The target is the ribonuclease VapC from Deinococcus.

Target sequence: MIRLLLDTDTISLAVRGEGAVRRHLAATPLTELAVSSVTLMELEFGLSLKPARRAAVEAALSLWLPQVTVLDYGPQDALITAHIRVALRQQGQPTQPYDLLNAGMALARGLMLVTHNTREYERVDGLRLADWMGDTI

Starting nanobody, numbered sequentially along the chain: QVQLVESGGGLVQAGGSLRLSCAASGSTFSDLFIGWYRQAPGKQRDFLAVIFTDGFTLYADSVKGRFTISRDNAKNTAYLQMNSLKVEDTAVYYCAAQPTSEPNRYYWGQGTQVTVSS

All structures and effects described here are computed predictions, not measurements, and real binding may differ.

The first round tries F52D in the binder's CDR2, where F52 lies against the target's R22 and W64. Predicted binding is greatly reduced, and the variant has no reliable placement on the target. Aspartate could in principle pair with arginine, but a short, charged side chain is probably a poor substitute for a ring beside tryptophan.

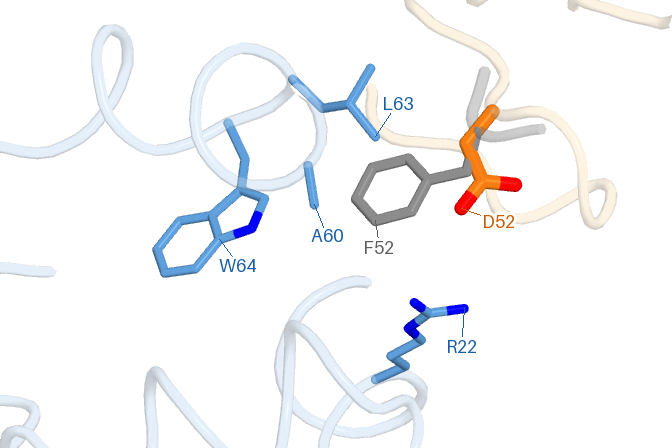
F52D near target R22, A60, L63 and W64, with the old side chain gray, the new one orange and target residues blue. Only one of the repeated predictions is pictured each time, with dashes for its possible hydrogen bonds; some don't hold up in repeat predictions, and the text doesn't count them.

Round 2 returns to the starting design for L58P, replacing a CDR2 leucine that rests on the target's L25, A26 and W64. This sharply reduces predicted binding, leaving the complex uncertain. Proline has less reach and lacks a backbone NH, so it may both uncover this hydrophobic patch and distort the binder's strand.

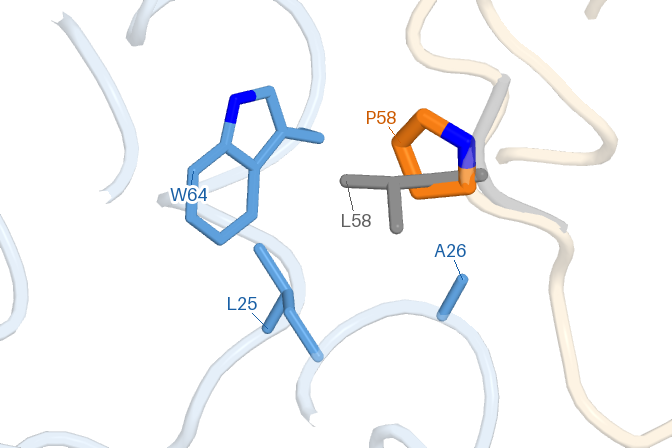
L58P laid onto the earlier design's pose, with target L25, A26 and W64.

Round 3 combines F33Y/V50I/F56D/N104Y. In CDR1, F33 touches the target's A59 and A60. In CDR2, V50 meets target L63 and W64, and F56 covers R22, L25 and A26, while CDR3's N104 only grazes target E58. Predicted binding is much reduced, with no dependable binding arrangement. Putting a charge on the surface that F56 covered is a plausible cause, though the changes cannot be separated.

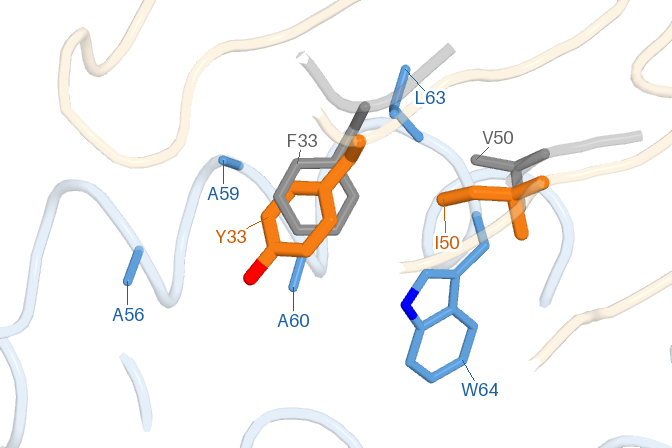
F33Y and V50I with target A56, A59, A60, L63 and W64.

Next comes D54E/T100Y/P103W/Y106K. CDR2's D54 forms a salt bridge with the target's R22. In CDR3, T100 brushes target A55, A56 and A59, P103 rests on A55, and Y106 lies against S62 and L63, hydrogen bonding to S62. The result is a large reduction in predicted binding. Yet E54 keeps the bridge, Y100 reaches target A56, and W103 spreads over R54, A55 and E58. K106 retains only L63, so losing the bonds to S62 may contribute, but the contacts do not clearly explain so steep a fall.

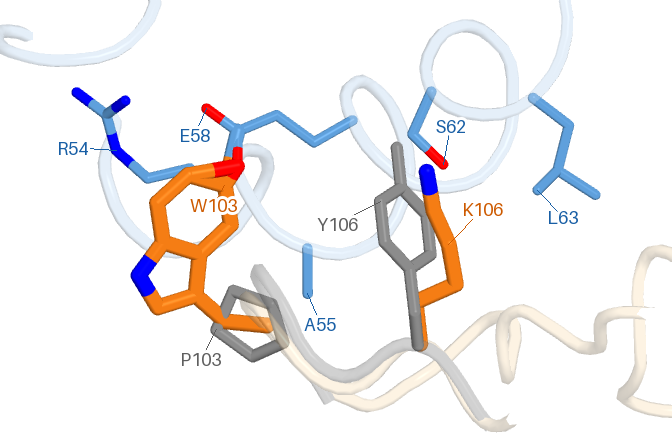
P103W and Y106K with target R54, A55, E58, S62 and L63.

In round 5, D54S/P99F replaces the aspartate paired with the target's R22 and a CDR3 proline that skims target A59. Predicted binding is again strongly reduced, and the binder's position becomes unclear. Serine cannot form a salt bridge, and a bulky phenylalanine could reshape the loop. Either might be responsible.

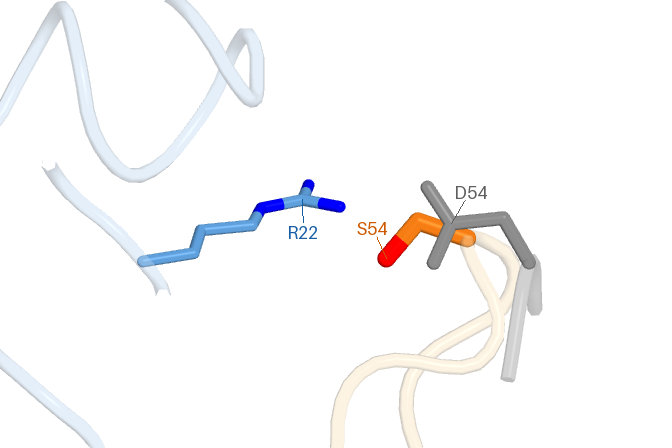
D54S laid onto the earlier design's pose, with target R22.

Round 6 tests F56Y/T100W/E102Y/P103I. Besides F56 on the target's R22, L25 and A26, this involves CDR3 residues near target A55: P103 sits against it, while T100 and E102 make only glancing contact. Predicted binding is heavily reduced, and no convincing complex emerges. The larger side chains might crowd the target helix, but the cause is unresolved.

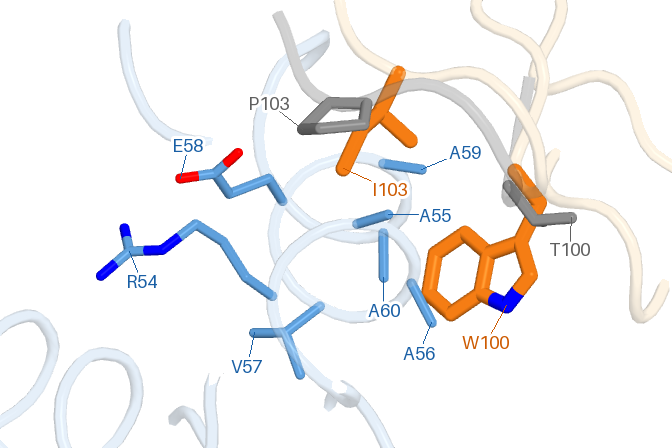
P103I and T100W laid onto the earlier design's pose, with target residues R54 through A60.

Round 7 takes F56Y alone, adding just a hydroxyl to the ring that covers the target's R22, L25 and A26. Predicted binding is greatly reduced, with no trustworthy placement. The hydroxyl may lack room or a hydrogen bonding partner. This change could by itself account for the previous result, which therefore says little about the accompanying CDR3 changes. The starting design remains the best so far.

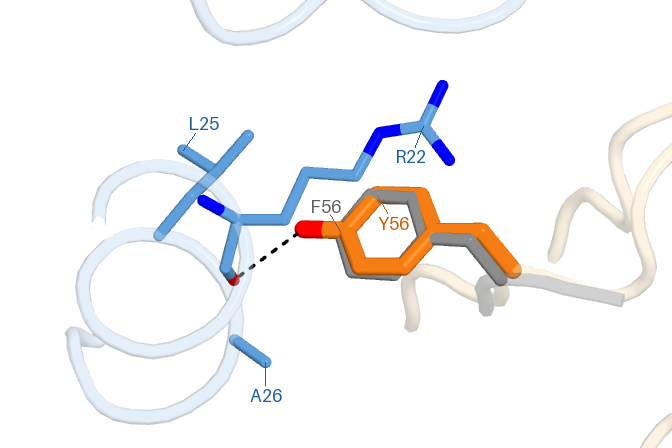
F56Y with target R22, L25 and A26.

Round 8 makes Q98L/S101T in CDR3. Q98 contacts the target's A59 and L63 and hydrogen bonds to S62, while S101 lightly brushes A55. Predicted binding is improved, and both changes are carried forward. L98 gives up the hydrogen bond but stays against A59 and L63, and T101 remains peripheral. The binder's Y37 now also packs against target L63, and T100 against A56. Closer nonpolar packing may outweigh the lost bond, though neither change is tested alone.

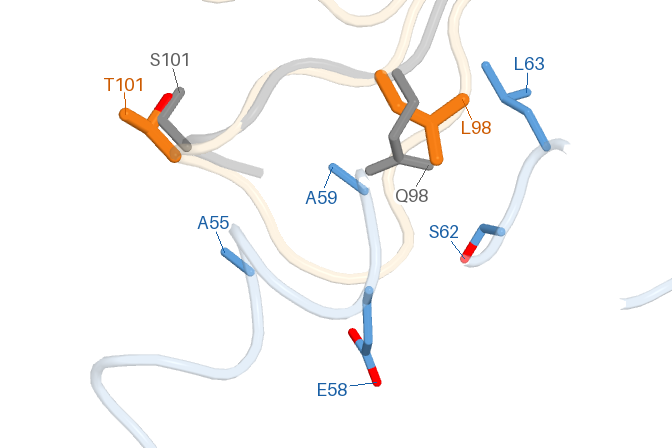
Q98L and S101T with target A55, E58, A59, S62 and L63.

Building on that design, round 9 tries F33V, shrinking the CDR1 side chain that touches the target's A59 and A60. This improves predicted binding and gives a new best design so far. V33 keeps only A59, and the surrounding contacts shift. The binder's L98 gains target E58, and F52 leaves R22. T100 moves to A59, losing its packing and a backbone hydrogen bond with A56. A compact side chain may let the loops settle more comfortably against the alanine-rich helix.

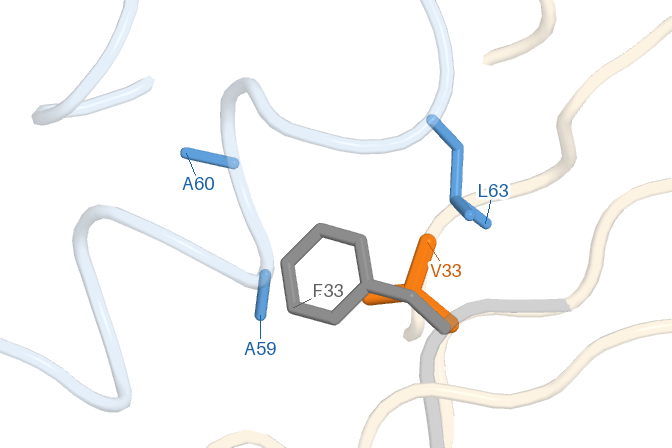
F33V with target A59, A60 and L63.

Round 10 adds F52M/L98K/P99S/Y106I. At this point F52 lies on the target's A60 and W64, L98 on E58, A59 and L63, and Y106 on S62, to which it hydrogen bonds. P99 is only just in reach of target A55 and A59. With the set in place, predicted binding is improved, so it joins the best design so far.

K98 preserves the leucine's contacts and adds a salt bridge to target E58. Lysine plausibly suits this spot because its hydrocarbon stem can cover nonpolar surface while its charged tip meets the glutamate. M52 retains A60, I106 sits on L63, and S99 stays marginal. The binder's F56 regains target L25, while Y37 loses its packing on L63. The new bridge is an appealing explanation, but the credit belongs to the whole set.

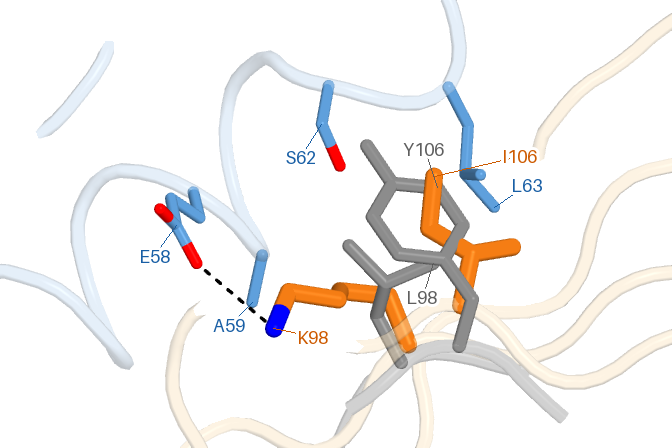
L98K and Y106I with target E58, A59, S62 and L63.

Round 11 tries T100Q, lengthening a CDR3 residue that rests on the target's A59. Predicted binding is essentially unchanged. Q100 makes the same contact, and its amide appears to find no new partner, so the best design so far keeps threonine.

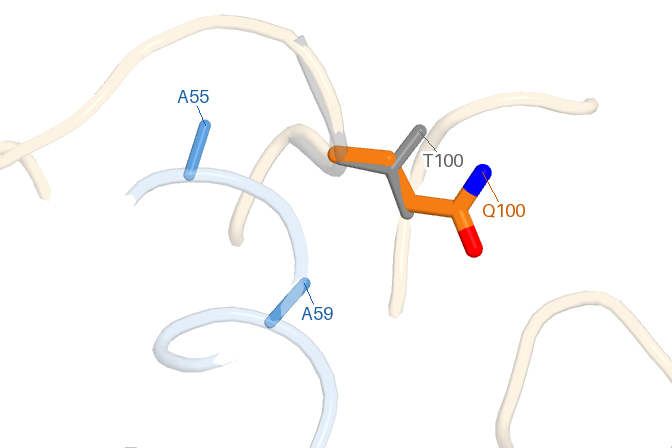
T100Q with target A55 and A59.

In round 12, V33F/T101V restores the original ring where V33 touches the target's A59, and replaces a threonine at the fringe of target A55. A large reduction in predicted binding follows. F33 reaches both A59 and L63, but the binder's M52 loses target A60, F56 loses A26 and T100 loses A59. V101 remains peripheral. Together with round 9, this suggests that bulk at position 33 unsettles its neighbors, although T101V may contribute.

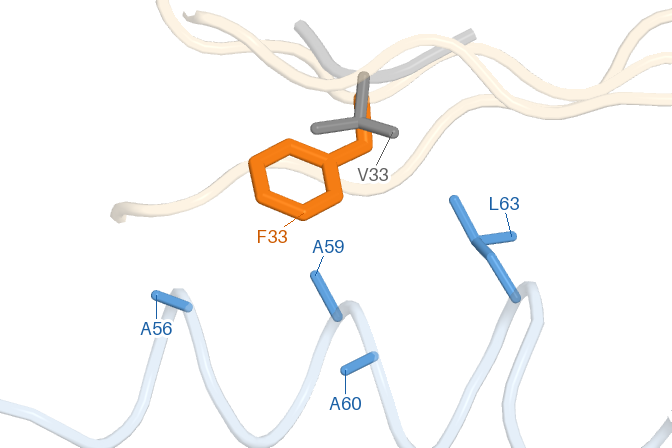
V33F with target A56, A59, A60 and L63.

Round 13 brings L58F/Y59F/E102Y/N104D. The binder's L58 covers target L25, A26 and W64, while Y59 and E102 graze L30 and A55, respectively. N104 has a backbone hydrogen bond to target E58. Predicted binding is reduced, and the set is dropped. F58 keeps the same partners, and F59 and Y102 stay marginal. D104 has no lasting contact, perhaps because the glutamate repels it. The binder's F56 also slips off target L25, and P103 off R54.

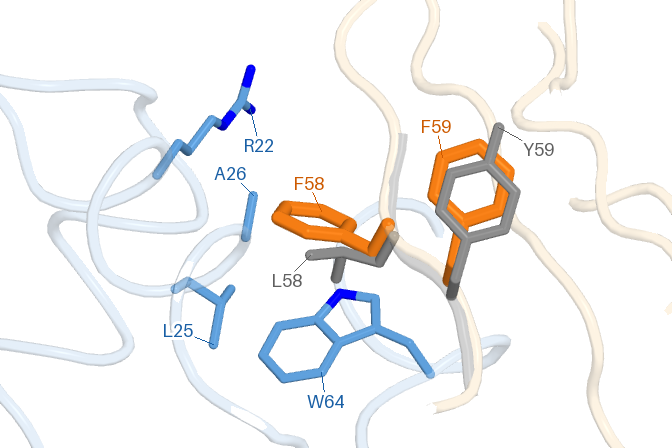
L58F and Y59F with target R22, L25, A26 and W64.

Round 14 pairs F56L/S99D, changing the ring over the target's R22, L25 and A26 and a serine lightly touching A55 and A59. The pair reduces predicted binding. L56 holds only R22, and D99 just brushes A55. Leucine seems unable to span the patch as phenylalanine does, and an acid near the target's E58 may add a penalty.

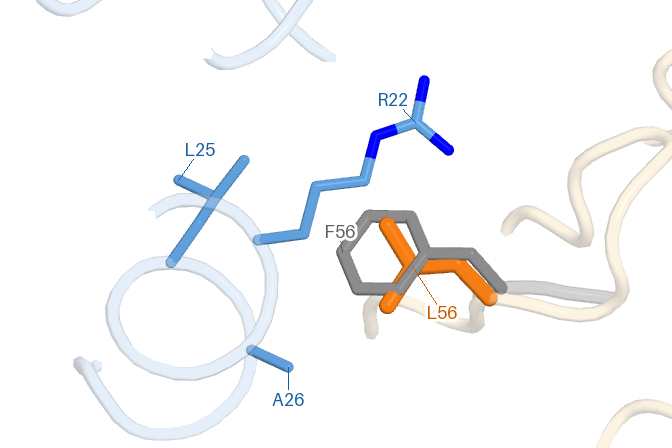
F56L with target R22, L25 and A26.

Round 15 tries I34G/M52L/F56M/I106P. CDR1's I34 skims the target's L63, M52 rests on A60, F56 covers R22, L25 and A26, and I106 lies on L63. Here too predicted binding is reduced. G34 and P106 keep similar contacts, but L52 only grazes the target, M56 misses L25, and the binder's N104 loses its bond to target E58. Looser CDR2 packing is a likely contributor, and glycine and proline may also disturb the binder's backbone.

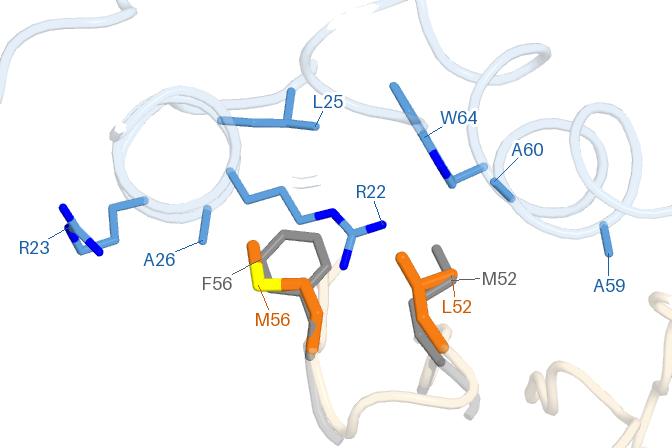
F56M and M52L with target R22, R23, L25, A26, A59, A60 and W64.

Round 16 makes V33A/S99L, where V33 sits against the target's A59 and S99 brushes A55 and A59. Predicted binding is sharply reduced. A33 only skims A59 and L63, and L99 makes no consistent contact. The binder's M52 shifts from target A60 to A59, T100 shifts from A59 to A55, and F56 loses A26. Alanine may be too small to fill the space that valine occupies, though L99 could also be rearranging CDR3.

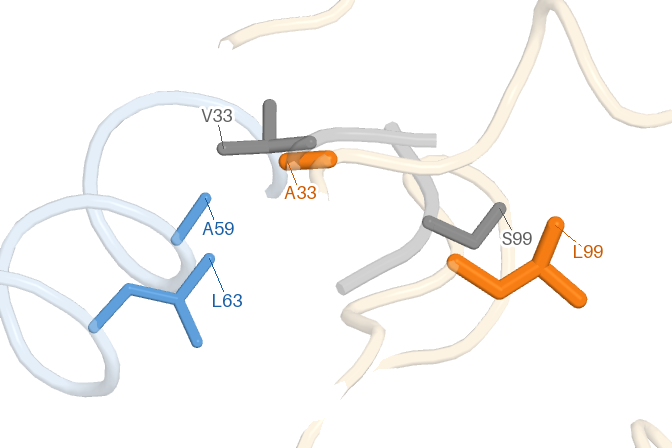
V33A and S99L with target A59 and L63.

Round 17 tries T57I in CDR2, at a threonine that makes only glancing contact with the target's A26. Predicted binding stays about the same, and the change is not kept. I57 is just as marginal, so the added hydrophobic surface probably has nothing to cover.

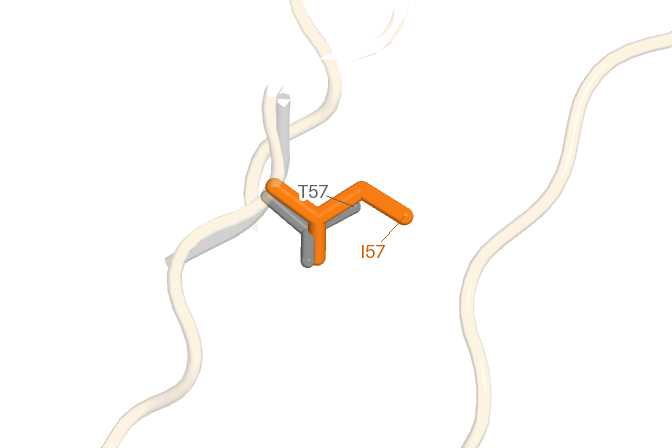
T57I, with no target residue close enough to be drawn.

The best design overall is the one from round 10, carrying F33V/F52M/Q98K/P99S/S101T/Y106I. Its predicted binding is greatly improved over the start, and its interface is modelled with confidence.

Final sequence: QVQLVESGGGLVQAGGSLRLSCAASGSTFSDLVIGWYRQAPGKQRDFLAVIMTDGFTLYADSVKGRFTISRDNAKNTAYLQMNSLKVEDTAVYYCAAKSTTEPNRIYWGQGTQVTVSS

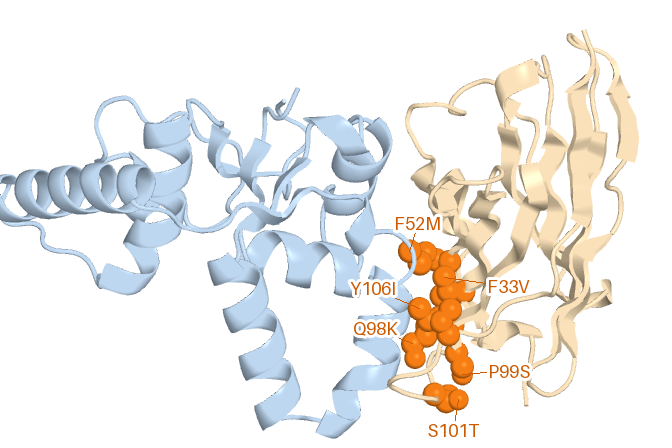
The whole final complex, with the target pale blue, the binder pale orange and side chains that differ from the start as orange spheres.

For this target, the predictions favor nonpolar cover over L25, A26, L63 and W64, supplied by the binder's F47, V50, F56 and L58. Position 56 appears especially demanding, since every variant that replaces its phenylalanine fares worse. Position 52 seems to need a hydrophobic side chain such as methionine or phenylalanine. Framework residues also take part, with Y37 hydrogen bonding to the backbone of target L63 and D61 to L30 and T31, although these positions are never varied.

Along the target helix around A59, the predictions favor a modest valine at binder position 33 and a long side chain at 98, with I106 covering target L63 in the best design. That design also pairs opposite charges, binder D54 with target R22 and binder K98 with target E58, though neither bridge is tested in isolation. The predictions argue against aspartate at 52, proline at 58 and tyrosine at 56, and more tentatively against acids near target E58 or large residues at 99. Extra bulk at 57 or 100 shows no predicted benefit, and a side chain that touches more of the target can still leave the whole binder fitting less well.